# Mutating a nanobody against a Nitrospirota cytochrome c domain

The starting design was a 125-residue nanobody directed at a cytochrome c domain-containing protein from an unclassified Nitrospirota bacterium.

Target: MSCSCVSRATAGSALAAGNKAEGAKVYKQQCAACHGDTGKGDGPSAKTLKPAPTNLTDAKLMSSRSDADLAKIVKDGGAKHGKSPLMPGLGATWSKQQMDDMVAHMRDLCKCQGKK

Starting design: QVQLVESGGGSVQAGGSLRLSCAASGNTSGLRVLGWFRQGPGKEREGVAAIDLKTGSIYYTDSVKGRFTISQDNAKNTIYLQMNSLKPEDTAMYFCAGLAFEYVPGRGIAARIYWGRGTQVTVSS

Folding the sequences together gives this model.
Amino acid sequence: MSCSCVSRATAGSALAAGNKAEGAKVYKQQCAACHGDTGKGDGPSAKTLKPAPTNLTDAKLMSSRSDADLAKIVKDGGAKHGKSPLMPGLGATWSKQQMDDMVAHMRDLCKCQGKK
Amino acid sequence: QVQLVESGGGSVQAGGSLRLSCAASGNTSGLRVLGWFRQGPGKEREGVAAIDLKTGSIYYTDSVKGRFTISQDNAKNTIYLQMNSLKPEDTAMYFCAGLAFEYVPGRGIAARIYWGRGTQVTVSS
Repeated sequence: MSCSCVSRATAGSALAAGNKAEGAKVYKQQCAACHGDTGKGDGPSAKTLKPAPTNLTDAKLMSSRSDADLAKIVKDGGAKHGKSPLMPGLGATWSKQQMDDMVAHMRDLCKCQGKK
Repeated sequence: QVQLVESGGGSVQAGGSLRLSCAASGNTSGLRVLGWFRQGPGKEREGVAAIDLKTGSIYYTDSVKGRFTISQDNAKNTIYLQMNSLKPEDTAMYFCAGLAFEYVPGRGIAARIYWGRGTQVTVSS
């Protein structure tokens, strides 16, 4: 049966990747005030934050992190990951789909892919 | 809007203790995080301790772990910082800070950072 084939069954994995448009909506509401509309760490509330919000457009930094690493930071909040203690763990109450959507948006901000 | 008012600062000898309070008032329904920052002479403001009011998750900077304790009184919208075994390097202006999510017409929910005026802590050797 080696010849048949099941079609390229991994296509579902690509479809399970998040919807970046849905992630962008949540990002604008919950993250952009600090991280900026374009992810540069320059949001209206950023001036008073120590440490400064991460520049999510930094492809070298963002590529060094897997999607699971990013999800953990959003779930745990900034303080546990060396960032501002005022960055809460917003993702702690999100569904997997909501988290995947946010990660997809973050990958769009950096124009990059993460480690596998 | 949210107002944050600190109290409990003062002067103490090294090894002593102080307890800071931060009372939040106004429209506090959107408050998500409350915490303490400090700024010593000639230094940048740094985070000291914080609590995520929704999850109860707590943060301490390394230099205060084991000596400082953050806590909250939900009935009073108040957080506290118990500072034990104080050292001269703990001398700083201590600020309460808060993150709130608030509805902004035209934008929806947006994050806002609030700061108190600060309370001075001075630790003499």

Numbering runs sequentially along each chain rather than by an antibody scheme. Every structure and binding outcome here was computed, not measured.

The nanobody sat over the target loop bearing Pro85, Leu86 and Pro88, against which it packed Arg32 and Val33 of CDR1, framework Phe37, Tyr59 of CDR2, and Ala97, Leu99 and Ile113 of CDR3. Its Phe101 reached helical Gln30 and Leu90 on the target, and framework Trp115 hydrogen-bonded to target Thr48. Each candidate was made from, and compared with, the best design so far, called the working design.

## 1. Ala97Gly and Phe101Tyr

In CDR3, Ala97 had rested on target Leu86, and Phe101 on Gln30 and Leu90. Together, the mutations were predicted to strengthen binding greatly, and this candidate became the working design.

Tyr101 kept that packing and added a hydrogen bond to the Gln30 backbone. Gly97 only grazed Leu86, which binder Trp115 now reached, while Leu99 slipped off target Pro88. The new hydroxyl plausibly helped, although the pair could not be separated here.

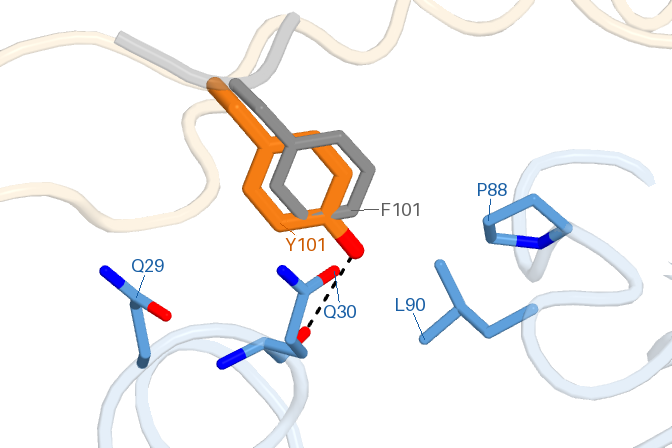
Phe101Tyr near target Gln30 and Leu90, with the old side chain gray, the new one orange and target residues blue. In every panel, a dashed line is a polar contact in that particular model; some don't hold up in repeat predictions, and the text doesn't count them.

## 2. Leu99Arg

Leu99 of CDR3 now only brushed target Leu86 and Pro88. Arginine there was predicted to weaken binding.

Arg99 packed against both and hydrogen-bonded to Gln30 and the Leu86 backbone. However, binder Tyr101 lost its Leu90 packing and traded its backbone bond for another bond to Gln30, while binder Ala111 let go of target Ser45. The new contacts may not have repaid this rearrangement.

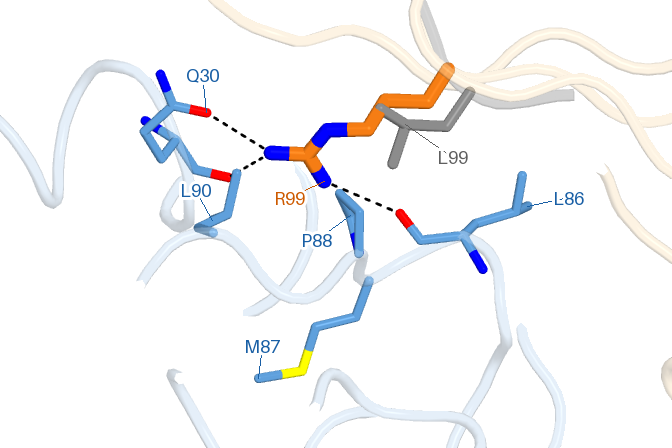
Leu99Arg with target Gln30, Leu86 and Pro88.

## 3. Arg107Asn and Ile109Pro

Within CDR3, Arg107 formed a salt bridge with target Asp37, and Ile109 lay lightly against Gln29. The prediction for this pair was weaker binding.

Asn107 found no stable partner, while Pro109 remained as peripheral as isoleucine. Losing the charge pair was the likelier cause, though proline might also have constrained the loop.

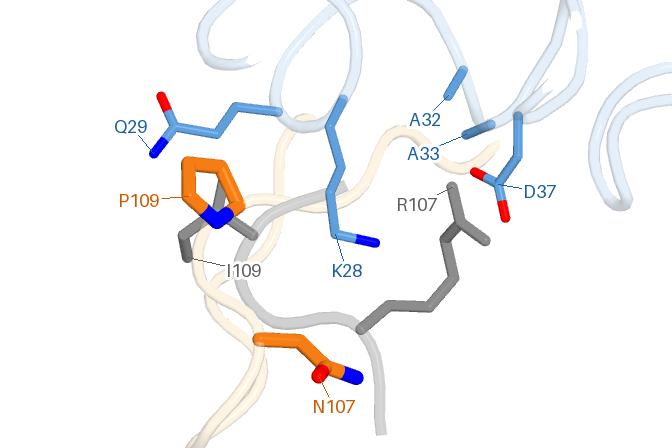
Arg107Asn and Ile109Pro near target Gln29 and Asp37.

## 4. Arg107Thr

This candidate changed only the arginine paired with target Asp37. It was predicted to weaken binding.

Short, uncharged Thr107 made no lasting contact. Like the asparagine result, this suggested that reaching the acidic Asp37 called for a long, positive side chain.

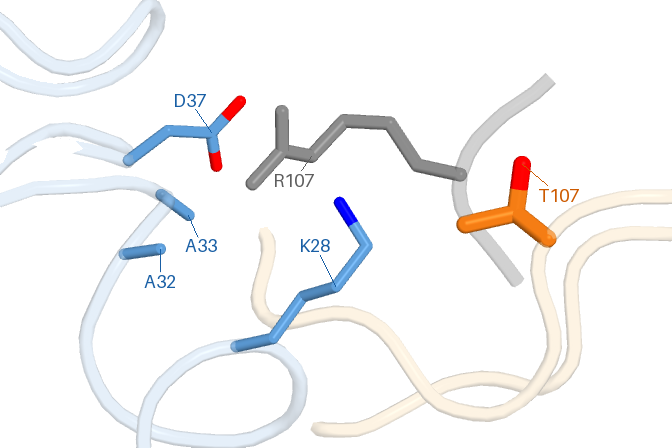
Arg107Thr with target Ala33 and Asp37.

## 5. Tyr59Pro and Gly98Leu

Tyr59 of CDR2 packed against target Ala79 and Pro85, whereas Gly98 of CDR3 scarcely met Leu86. Predicted binding weakened sharply.

Pro59 retained Ala79 but lost Pro85, Leu98 gained no real hold on Leu86, and binder Tyr101 left Leu90. Removing the aromatic ring or crowding the base of CDR3 could each have been responsible.

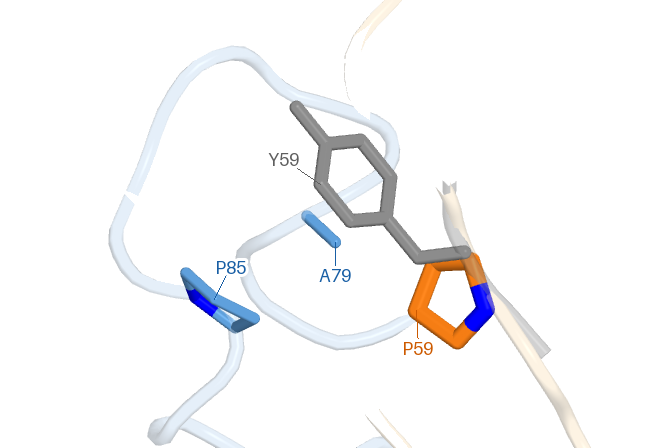
Tyr59Pro with target Ala79 and Pro85.

## 6. Leu99Thr and Ile109Val

Both CDR3 residues had marginal contacts, Leu99 with target Leu86 and Pro88, and Ile109 with Gln29. The mutations were predicted to leave binding essentially unchanged, and neither was kept.

Thr99 hydrogen-bonded to the Leu86 backbone, and Val109 still skimmed Gln29. Modestly smaller side chains seemed tolerable here, but the extra bond brought no net gain.

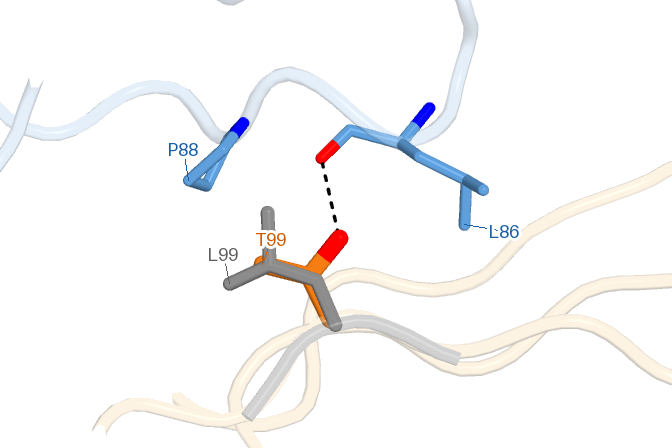
Leu99Thr with target Leu86 and Pro88.

## 7. Leu99Lys and Arg107Asn

Leu99 bordered target Leu86 and Pro88, while Arg107 held Asp37. This combination was predicted to weaken binding severely.

The complex could not be modelled reliably, leaving the new contacts unknown. Asn107 had done less harm alongside Pro109, so placing a charged lysine beside a nonpolar patch probably added to the loss.

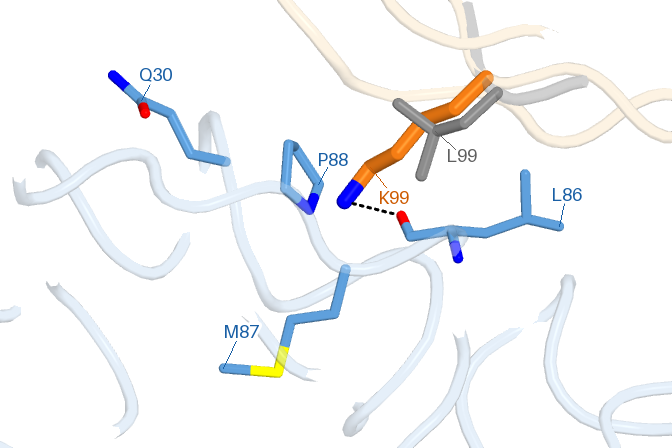
Leu99Lys with target Gln30, Leu86 and Pro88.

## 8. Tyr59Glu and Ile113Arg

Tyr59 covered target Ala79 and Pro85, and Ile113 of CDR3 nestled among Ser45, Leu49 and Leu86. Much weaker binding was predicted.

No dependable arrangement of the two proteins emerged. Both mutations put charges against largely nonpolar surfaces, where shedding water is costly, so either might have done the damage.

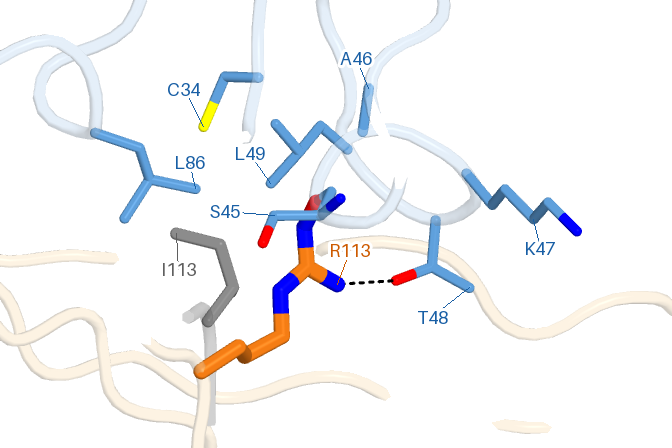
Ile113Arg with target Ser45, Leu49 and Leu86.

## 9. Arg32Met

Arg32 of CDR1 lay against target Pro88. Methionine was predicted to weaken binding substantially.

Met32 left Pro88 and only glanced off Leu90, and binder Ala111 lost its backbone hydrogen bond to target Ser45. Arginine's length and flat tip may have suited the proline ring, although these contacts did not fully explain so large a loss.

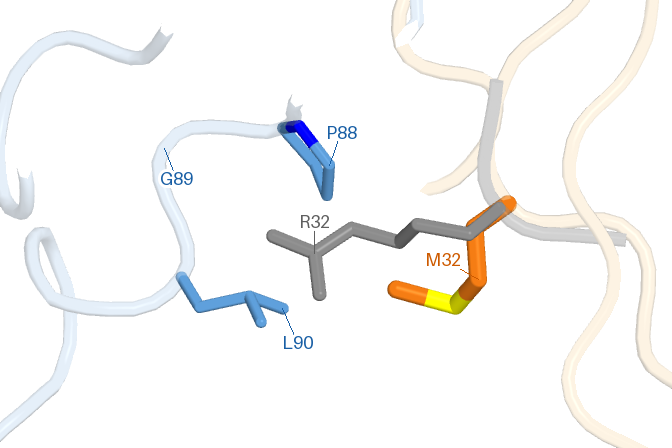
Arg32Met with target Pro88, Gly89 and Leu90.

## 10. Leu99Phe and Arg107Thr

The mutations replaced the leucine skirting target Leu86 and Pro88 and the arginine bridging to Asp37. A steep fall in binding strength was predicted.

The nanobody's position became uncertain. Because Thr107 alone had cost less, Phe99 appeared to compound the damage, perhaps because its rigid ring did not fit.

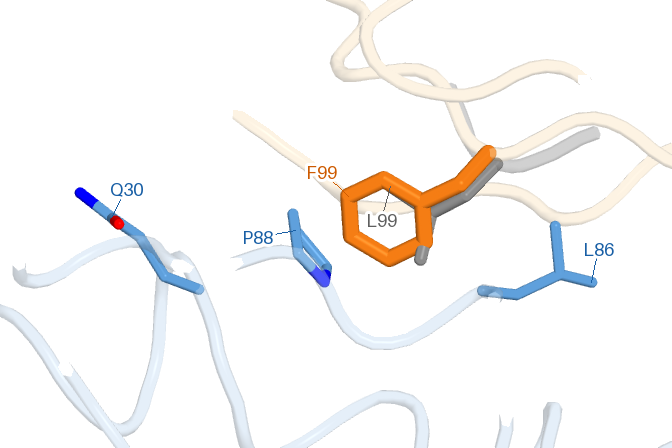
Leu99Phe with target Gln30, Leu86 and Pro88.

## 11. Ile113Ser

Ile113 filled the space between target Ser45, Leu49 and Leu86. On its own, serine was predicted to weaken binding drastically.

No trustworthy binding geometry remained. A small polar residue presumably could not replace isoleucine's hydrophobic packing against the leucines, pointing to this position as an anchor.

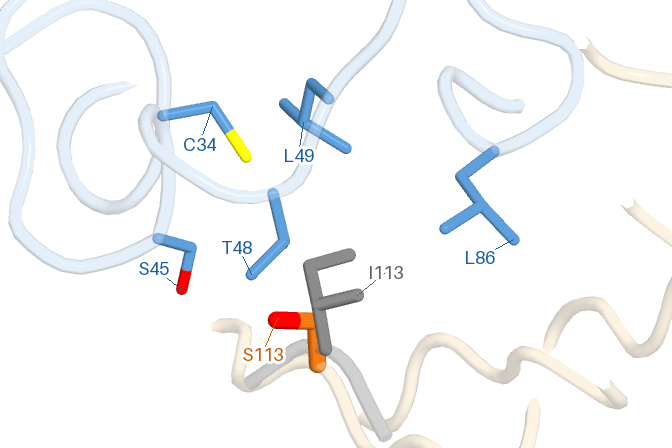
Ile113Ser with target Ser45, Leu49 and Leu86.

## 12. Tyr101Phe and Ile113Phe

Tyr101 bonded to the target's Gln30 backbone and packed on Leu90, while Ile113 contacted Ser45, Leu49 and Leu86. The candidate was predicted to bind far more weakly.

Its placement was too uncertain to assign contacts. Position 101 had lost its hydroxyl, and a flat ring at 113 may have fitted poorly where a branched chain had sat.

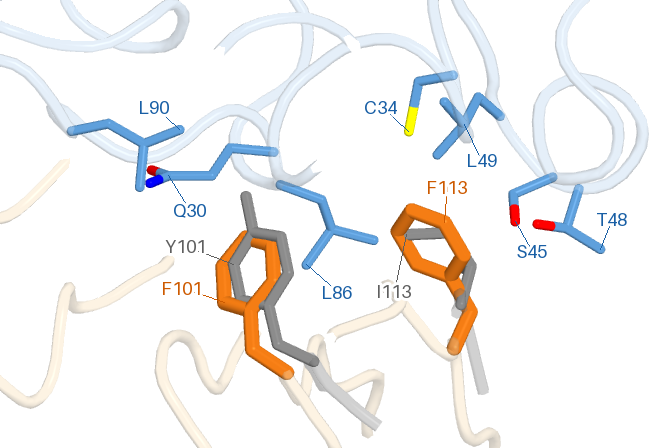
Ile113Phe and Tyr101Phe with target Gln30, Leu49, Leu86 and Leu90.

## 13. Tyr101Phe

Here only the hydroxyl of Tyr101, the residue bonded to the target's Gln30 backbone, was removed. This was predicted to weaken binding.

Phe101 still packed against Gln30 and Leu90, but the hydrogen bond vanished, as did binder Ala111's bond to target Ser45. The result supported a role for the hydroxyl in candidate 1. Being milder than candidate 12's loss, it also implicated Phe113 there.

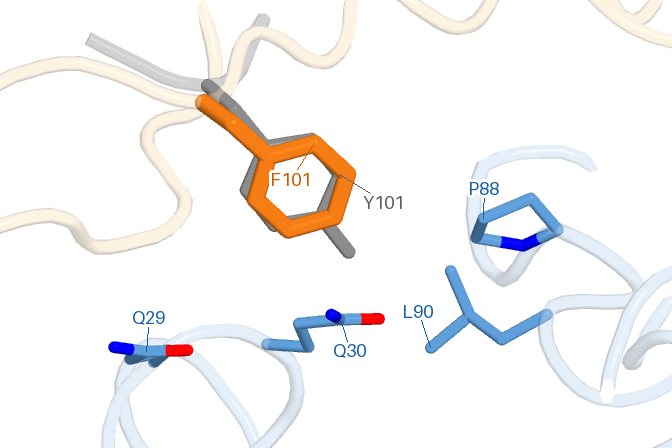
Tyr101Phe with target Gln30 and Leu90.

## 14. Val33Leu and Ala50Tyr

Val33 of CDR1 packed against target Leu86 and Pro88, and Ala50 of CDR2 just reached Pro85. Enlarging both was predicted to weaken binding heavily.

Modelling gave no convincing complex. Added bulk may have crowded the target loop, though neither mutation was tested alone.

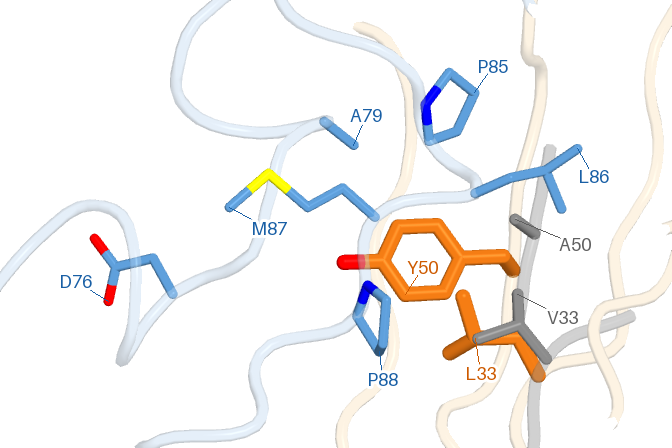
Val33Leu and Ala50Tyr with target Pro85, Leu86 and Pro88.

## 15. Tyr59Trp

Tyr59 rested across target Ala79 and Pro85. Tryptophan was predicted to strengthen binding, and the mutation entered the working design.

Trp59 preserved that packing, extended it to Lys80 and hydrogen-bonded to the Ala79 backbone, while binder Leu99 settled onto target Leu86. The indole probably helped by offering both a broader surface and an NH donor.

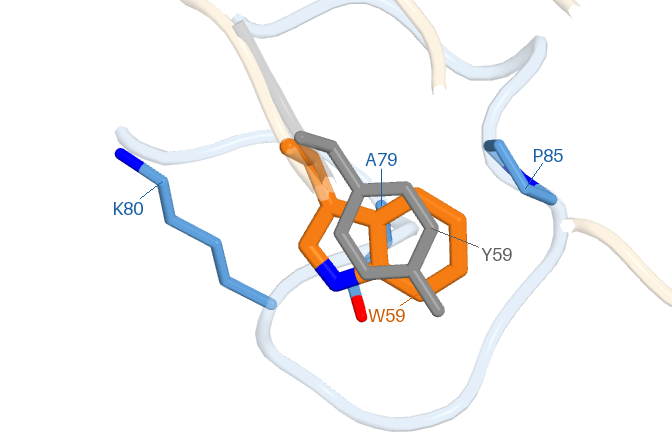
Tyr59Trp with target Ala79, Lys80 and Pro85.

## The final design

Candidate 15, carrying Tyr59Trp, Ala97Gly and Phe101Tyr, was the best overall. It was predicted to bind much more strongly than the starting design, with moderate confidence in the modelled interface.

Final design: QVQLVESGGGSVQAGGSLRLSCAASGNTSGLRVLGWFRQGPGKEREGVAAIDLKTGSIWYTDSVKGRFTISQDNAKNTIYLQMNSLKPEDTAMYFCGGLAYEYVPGRGIAARIYWGRGTQVTVSS

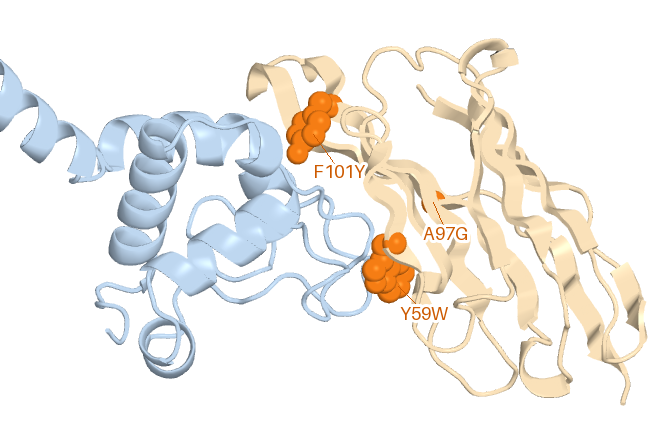
The final complex, with the target pale blue, the binder pale orange and side chains that differ from the start as orange spheres.

## What the target wanted

The predictions favored close nonpolar packing around target Pro85, Leu86 and Pro88, supplied by binder Val33, Phe37, Trp115 and the branched Ile113, which also met Leu49. Around this core, they favored aromatic residues able to hydrogen-bond to the target backbone: Trp59 at Ala79 and Tyr101 at Gln30. Arginine was preferred at binder position 32, against Pro88, and at 107, opposite Asp37. Gly97 was retained but never tested alone.

The predictions disfavored removing either arginine or the Tyr101 hydroxyl, and making position 113 polar or aromatic. Position 99 accepted leucine or threonine, while charged or aromatic replacements fared poorly. Proline or glutamate at 59 and extra bulk at 33, 50 or 98 also looked risky, though that evidence came only from paired mutations.